# Designing a nanobody against a RelE/ParE family toxin

The target is a type II toxin-antitoxin system RelE/ParE family toxin from a Caldilineaceae bacterium.

Target sequence: MFRLAWSKEVLNYLKDNQGLINQLELAFADLRQSSSGLPPYGIVDEGIGADHYIWRIHGHAILIRKGVDHGHPKLWSEAIKPIAPDFFE

Starting nanobody, numbered sequentially along the chain: EVKLVESGGGLVQPGGSLRLSCAASGSGSSIDDMGWYRQTPGKQRDLVADITSKGHTGYGDSVKGRFTISRDNTKNTVYLQMNSLKPEDTAVYYCYGARRRSRDYWGQGTQVTVSS

Backbone model:
Amino acid sequence: MFRLAWSKEVLNYLKDNQGLINQLELAFADLRQSSSGLPPYGIVDEGIGADHYIWRIHGHAILIRKGVDHGHPKLWSEAIKPIAPDFFE
Amino acid sequence: EVKLVESGGGLVQPGGSLRLSCAASGSGSSIDDMGWYRQTPGKQRDLVADITSKGHTGYGDSVKGRFTISRDNTKNTVYLQMNSLKPEDTAVYYCYGARRRSRDYWGQGTQVTVSS
């Protein structure tokens, strides 16, 4: 349903982290098939803007933009980084 | 409030096995994602393995093929089976959990030491 595009930043990160690509292929396929444009699993934070959300999956945070391109629904993976976990006390 | 309680750490010889467990208690809602990070002195915490509520797993490159994560959703418990342990697996292992719209939860850590 949604087309998915990757920014240069995301593509470069995945190039440097080949094992991560293999683990995310199914997840991105499931995201593309989502009717809402939101992932069916993982942790989603929608509070960063009307068109954006953060998807946390497999120790990474992915910035996703949801929109329309030439009348077709589209998602952009705009940024990715490893999660820097903090101790909770 | 959710509490995470780890168990199963200890001292083991290289090539040995350990099984870690982490049980979540508190809150009426299940934890969406659960998993394990580890930390060695002087380094940041690294993802060891995680698993979503639907069973999708991820592994760090250094443990893939040797470690297996699983979960029992009826007990809100995650397990880490660690086989073919190496001295470089020596670390404090932390259980974590996350709910879709809530903060992360962390256990207090359990020491795993792999030494001859």

All structures and effects described here come from computational prediction, not from measurement.

## D32N and G58Y

With D32N in CDR1 and G58Y in CDR2, predicted binding is stronger. Gly58 hardly reaches the target, whereas Tyr58 rests against the target's Gly19, Leu20, Gln23 and His58 and hydrogen-bonds to its Asn17. Residue 32 moves from the target's Ile43 to Tyr41. The ring plausibly fills unused space, but the whole pose also shifts, giving the binder's Lys54 a salt bridge to the target's Asp30. Both changes enter the parent sequence.

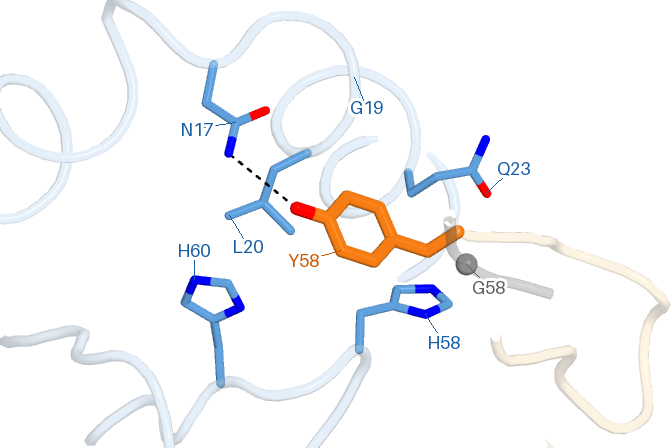
G58Y, with the old residue in gray, the new one in orange, and target residues including Asn17, Leu20, Gln23 and His58 in blue. In every panel, a dashed line is a polar contact in that particular model; the text goes by what most predictions agree on, which may be fewer bonds.

## Y58F and R99K

Pairing Y58F with R99K in CDR3 leaves predicted binding about the same. Phe58 keeps the ring's packing but cannot hydrogen-bond to the target's Asn17, which suggests that the hydroxyl is dispensable. Residue 99 stays at the margin of the interface. The parent sequence is retained.

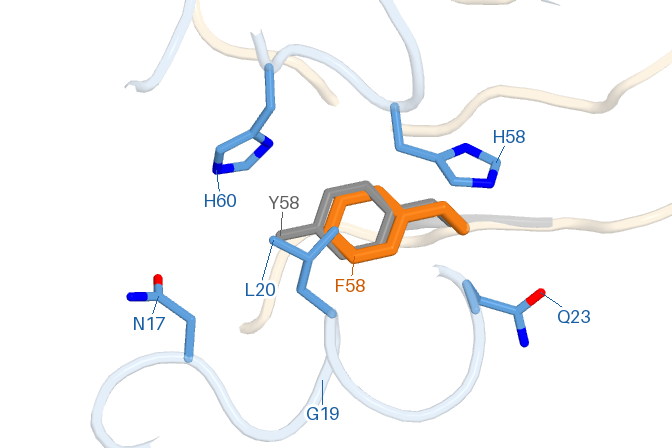
Y58F beside the target's Asn17, Leu20, Gln23 and His58.

## Y58K and Y96W

The modelled interface deteriorates sharply with Y58K and the CDR3 change Y96W. No reliable pose emerges, so the new contacts are unknown. A flexible, charged lysine may be a poor substitute for a ring against the target's Leu20, or tryptophan may be too bulky near its Ile43. Neither is kept.

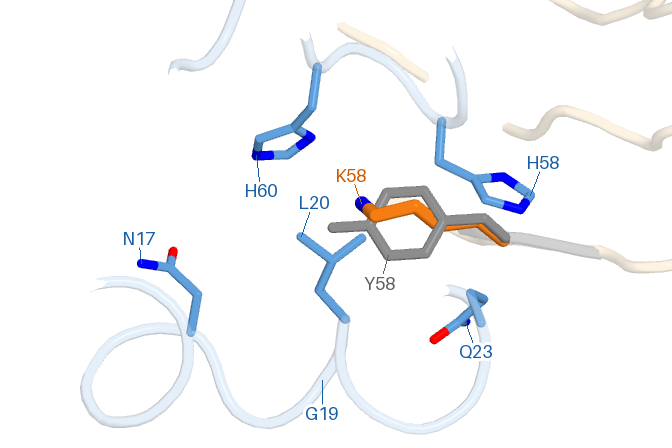
Y58K with the target's Gly19, Leu20, Gln23 and His58.

## Y58W and R100L

This variant combines Y58W with R100L in CDR3, and predicted binding is weaker. Trp58 loses contact with the target's Asn17 and Gly19. Leu100 lies against target residues 39–41 and Val44, but lacks the hydrogen bonds that Arg100 makes to the backbone of Pro39 and Val44. Either loss could contribute, and the parent sequence stands.

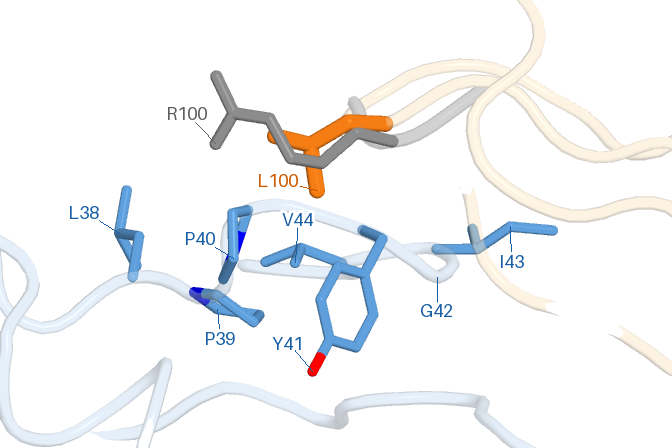
R100L next to the target's Pro39, Pro40, Tyr41 and Val44.

## N32Y and D50A

Together, N32Y and the CDR2 change D50A are predicted to destabilize the complex greatly. The variant cannot be placed with confidence. In the parent, Asp50 hydrogen-bonds to the target's His58, which alanine's methyl group cannot do. Tyr32 might also crowd the target's Tyr41. Both changes are dropped.

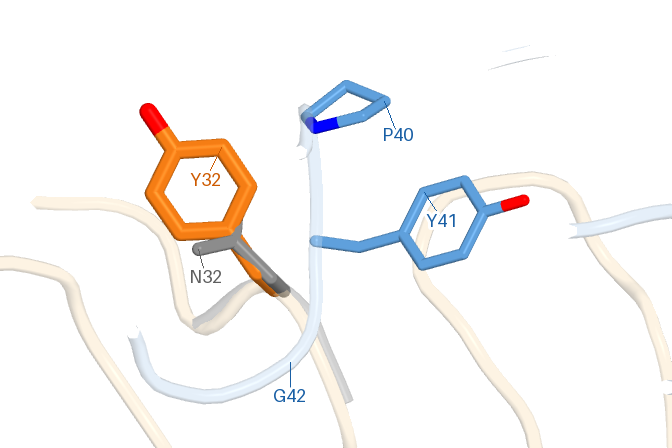
N32Y laid onto the parent's pose, near the target's Pro40, Tyr41 and Gly42.

## T57P and D104V

The modelled interface improves with T57P in CDR2 and D104V in CDR3, even though two polar contacts disappear. Pro57 gives up threonine's backbone hydrogen bond to the target's Gln23. Val104 trades a salt bridge with the target's Arg56 for packing against Phe87, while framework Tyr37 moves from the target's Pro85 to Phe88. Covering these aromatic rings may be worth more than the charge pair, and proline may stiffen CDR2. Both are carried forward.

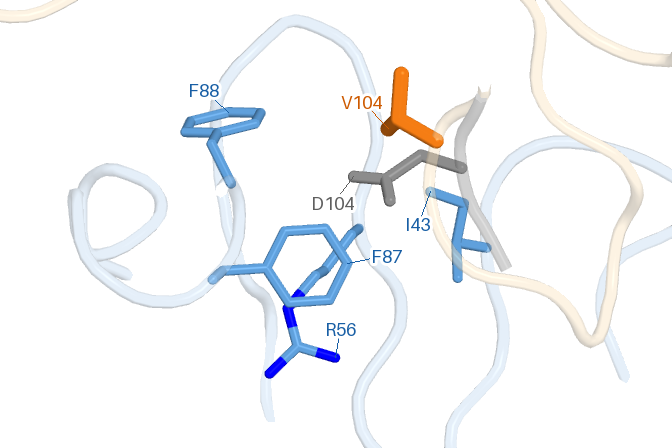
D104V among the target's Ile43, Arg56, Phe87 and Phe88.

## P57N and R99E

Predicted binding weakens when P57N accompanies R99E. Both positions only graze the target, before and after, so direct contacts explain little. Lost rigidity at 57 or the charge reversal at 99 could be responsible. The parent sequence is unchanged.

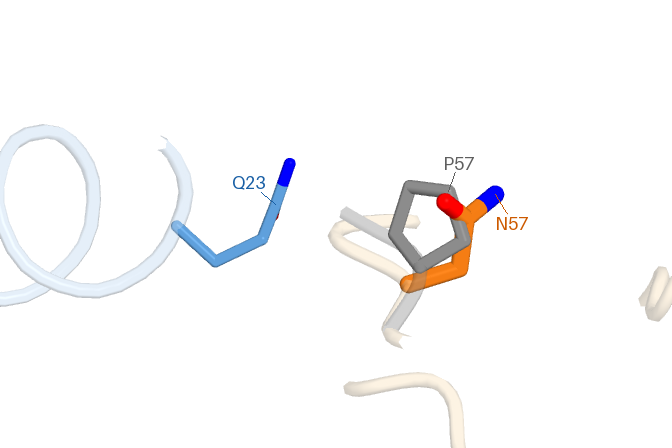
P57N near the target's Gln23.

## P57T and R101G

P57T and the CDR3 change R101G are jointly predicted to destabilize the complex. Thr57 recovers its backbone hydrogen bond to the target's Gln23. However, Gly101 cannot replace arginine's salt bridge to the target's Glu46, and neighboring Arg100 loses its backbone bond to the target's Val44. CDR3 may therefore be less well anchored, although removing proline could also matter. Neither is adopted.

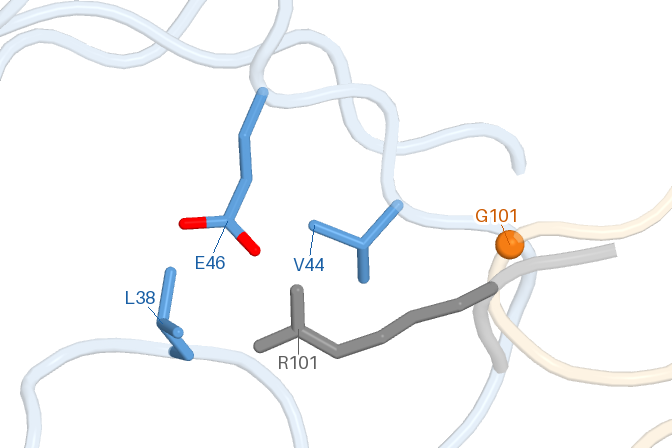
R101G alongside the target's Leu38, Val44 and Glu46.

## D33F and A98P

Introducing D33F in CDR1 and A98P in CDR3 makes predicted binding stronger. Asp33 offers a hydrogen bond to the backbone of the target's Gly42, while Phe33 spreads across Tyr41, Gly42 and Ile57. An aromatic ring seems well suited to this largely nonpolar patch. Pro98 sits against the target's Ile43, as alanine does, and may steady the loop. Nearby, the binder's Asn32 gains a hydrogen bond to the backbone of the target's Pro40. The pair joins the parent sequence.

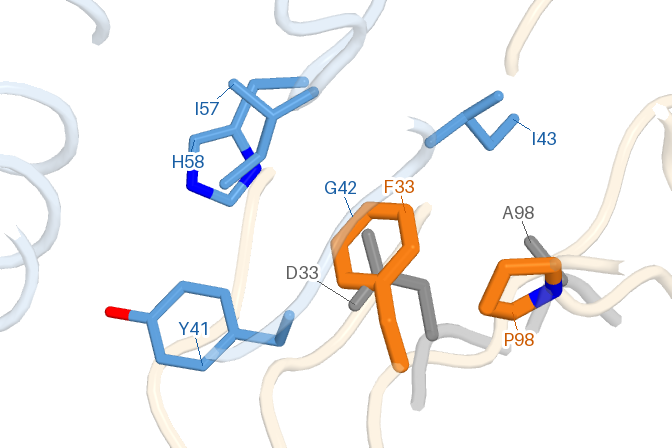
D33F and A98P with the target's Tyr41, Gly42, Ile43 and Ile57.

## F33M and D50N

With F33M and D50N, predicted binding is far weaker, and no dependable pose is found. Methionine lacks the flat face of Phe33. Asparagine preserves the size of Asp50 but removes its charge, which could disturb the hydrogen bonds to the side chain and backbone of the target's His58. The effects cannot be separated, and both changes are discarded.

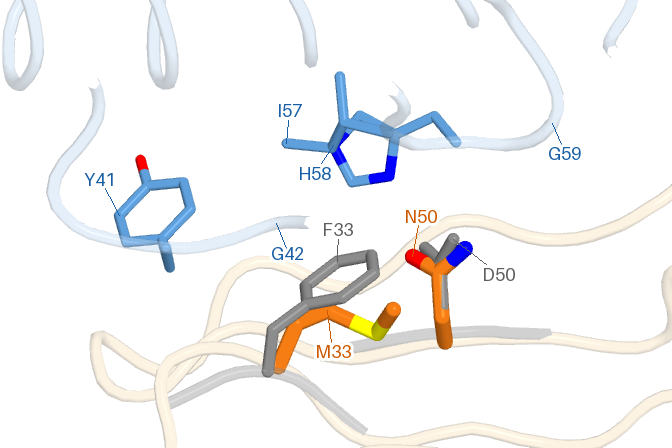
F33M and D50N laid onto the parent's pose, by the target's Tyr41, Ile57 and His58.

## F33L and H56P

Combining F33L with H56P in CDR2 makes the modelled interface deteriorate substantially. Leu33 reaches only the target's Gly42, losing Tyr41 and Ile57. Pro56 merely brushes the target's Leu26, against which His56 packs. Both sites lose coverage, which suggests that a nonpolar side chain still needs the right reach and shape. The parent sequence stays.

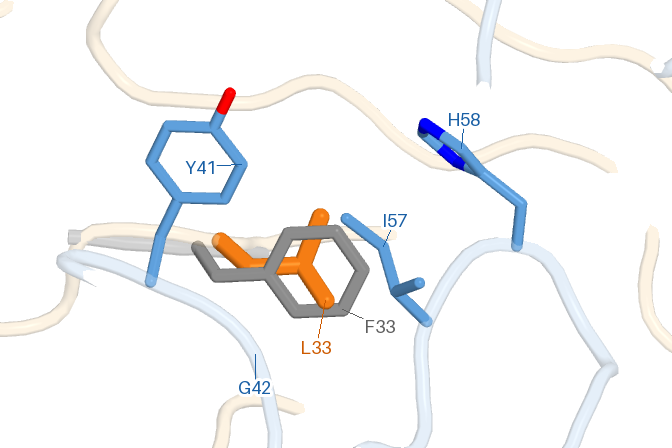
F33L facing the target's Tyr41, Gly42 and Ile57.

## F33D and P98L

F33D with P98L is predicted to destabilize the complex severely. Asp33 regains its hydrogen bond to the target's Gly42 but forfeits the ring's packing. Leu98 touches the target's Gly42 as well as Ile43, yet the binder's Asn32 and Asp50 both lose their hydrogen bonds to the target backbone. The result again points to the value of Phe33, without isolating it. Neither change is kept.

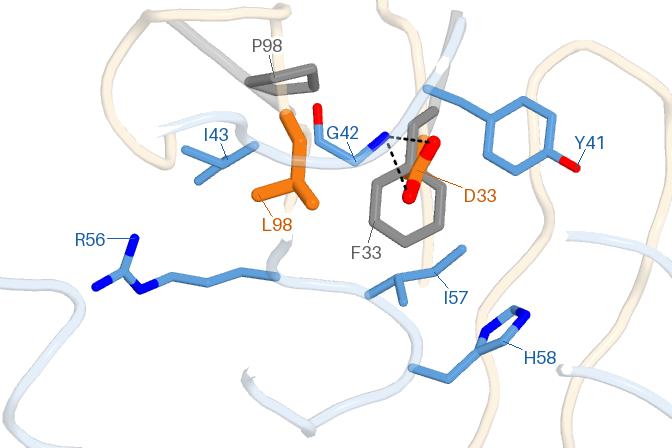
F33D and P98L around the target's Tyr41, Gly42, Ile43 and Ile57.

## P98V and S102A

Predicted binding is essentially unchanged by P98V and S102A, both in CDR3. Val98 maintains the packing against the target's Ile43, so proline does not appear essential. Ala102 loses serine's contact with the target's Asp45, while the binder's Arg101 gains hydrogen bonds to the backbone of the target's Pro39 and Val44, perhaps in compensation. The parent sequence remains in place.

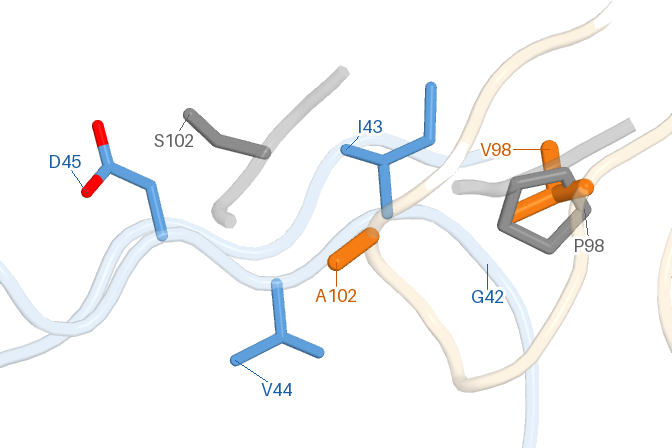
P98V and S102A beside the target's Ile43, Val44 and Asp45.

## D50M and S102T

The modelled interface deteriorates greatly under D50M and S102T. There is no trustworthy pose to inspect. Methionine cannot reproduce the hydrogen bonds from Asp50 to the target's His58, making it the likelier cause, though a branched threonine at 102 may also fit poorly. Both are left behind.

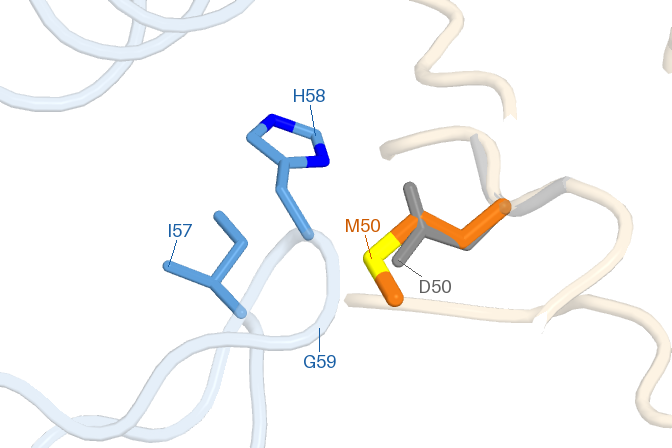
D50M laid onto the parent's pose, near the target's Ile57, His58 and Gly59.

## Y58L and P98T

For Y58L with P98T, predicted binding is much weaker. Leu58 touches the same target residues as the parent's tyrosine (Leu20, Gln23 and His58), and Thr98 still meets the target's Ile43, though the binder's Ser102 loses contact with the target's Asp45. These contacts do not explain so large a drop. Leucine may fit less snugly than a ring, or a polar threonine may suit Ile43 poorly. Neither is carried forward.

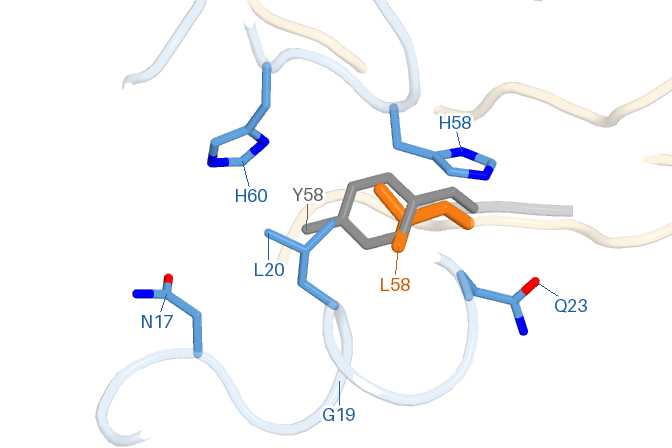
Y58L against the target's Leu20, Gln23 and His58.

## S30N and S102G

S30N in CDR1 and S102G in CDR3 are together predicted to stabilize the complex. Residue 30 has no consistent target contact in either form. Gly102 exchanges serine's packing on the target's Asp45 for a backbone-to-backbone hydrogen bond with Val44. Glycine's flexibility may let the loop align with this target strand, though an indirect effect of Asn30 remains possible. Both are kept.

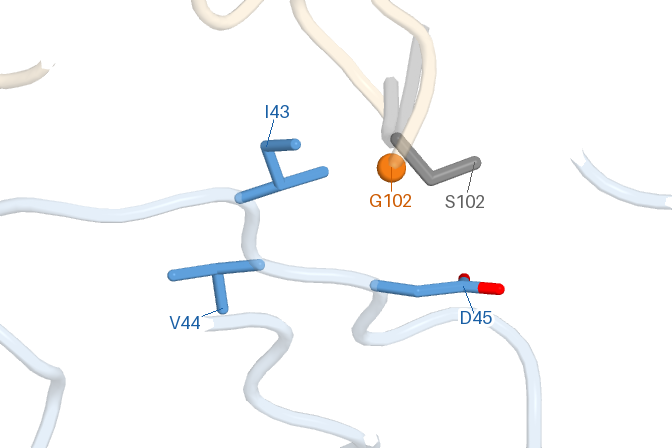
S102G along the target's Ile43, Val44 and Asp45.

## What the predictions favor

The best design carries S30N, D32N, D33F, T57P, G58Y, A98P, S102G and D104V. Its interface is modelled with confidence, and its predicted binding is far stronger than that of the starting nanobody.

Final sequence: EVKLVESGGGLVQPGGSLRLSCAASGSGSNINFMGWYRQTPGKQRDLVADITSKGHPYYGDSVKGRFTISRDNTKNTVYLQMNSLKPEDTAVYYCYGPRRRGRVYWGQGTQVTVSS

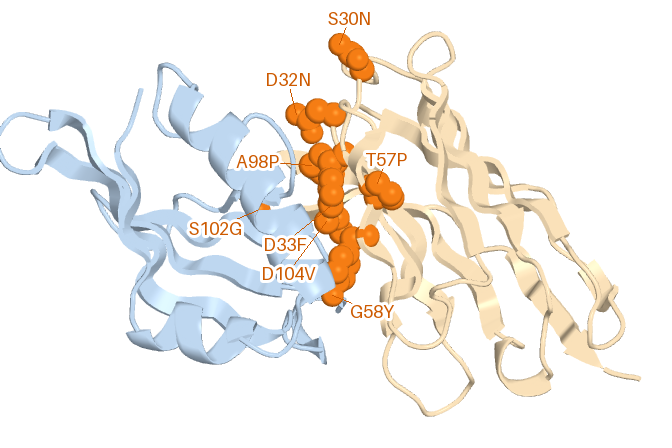
The final complex, with the target in pale blue, the binder in pale orange and side chains that differ from the start as orange spheres.

Because the changes come in pairs, preferences at individual positions are inferences. The predictions favor two aromatic anchors on the binder: phenylalanine at 33 over the target's Tyr41, Gly42 and Ile57, and tyrosine or phenylalanine at 58 against its Leu20, Gln23 and His58. They also favor keeping Asp50 hydrogen-bonded to the target's His58, since every variant replacing it loses a reliable pose.

In CDR3, compact nonpolar residues suit the target's Ile43 and Phe87: proline or valine at 98, and valine at 104. Glycine at 102 appears to allow backbone pairing with the target's Val44, and proline is favored at binder position 57. The binder's Lys54 and His56 add contacts with the target's Asp30 and Leu26, while framework Tyr37 and Trp106 cover its Phe88.

The predictions argue against aliphatic or charged replacements for either aromatic anchor, against tryptophan at 58, and against giving up a well-fitting nonpolar contact merely to gain a hydrogen bond.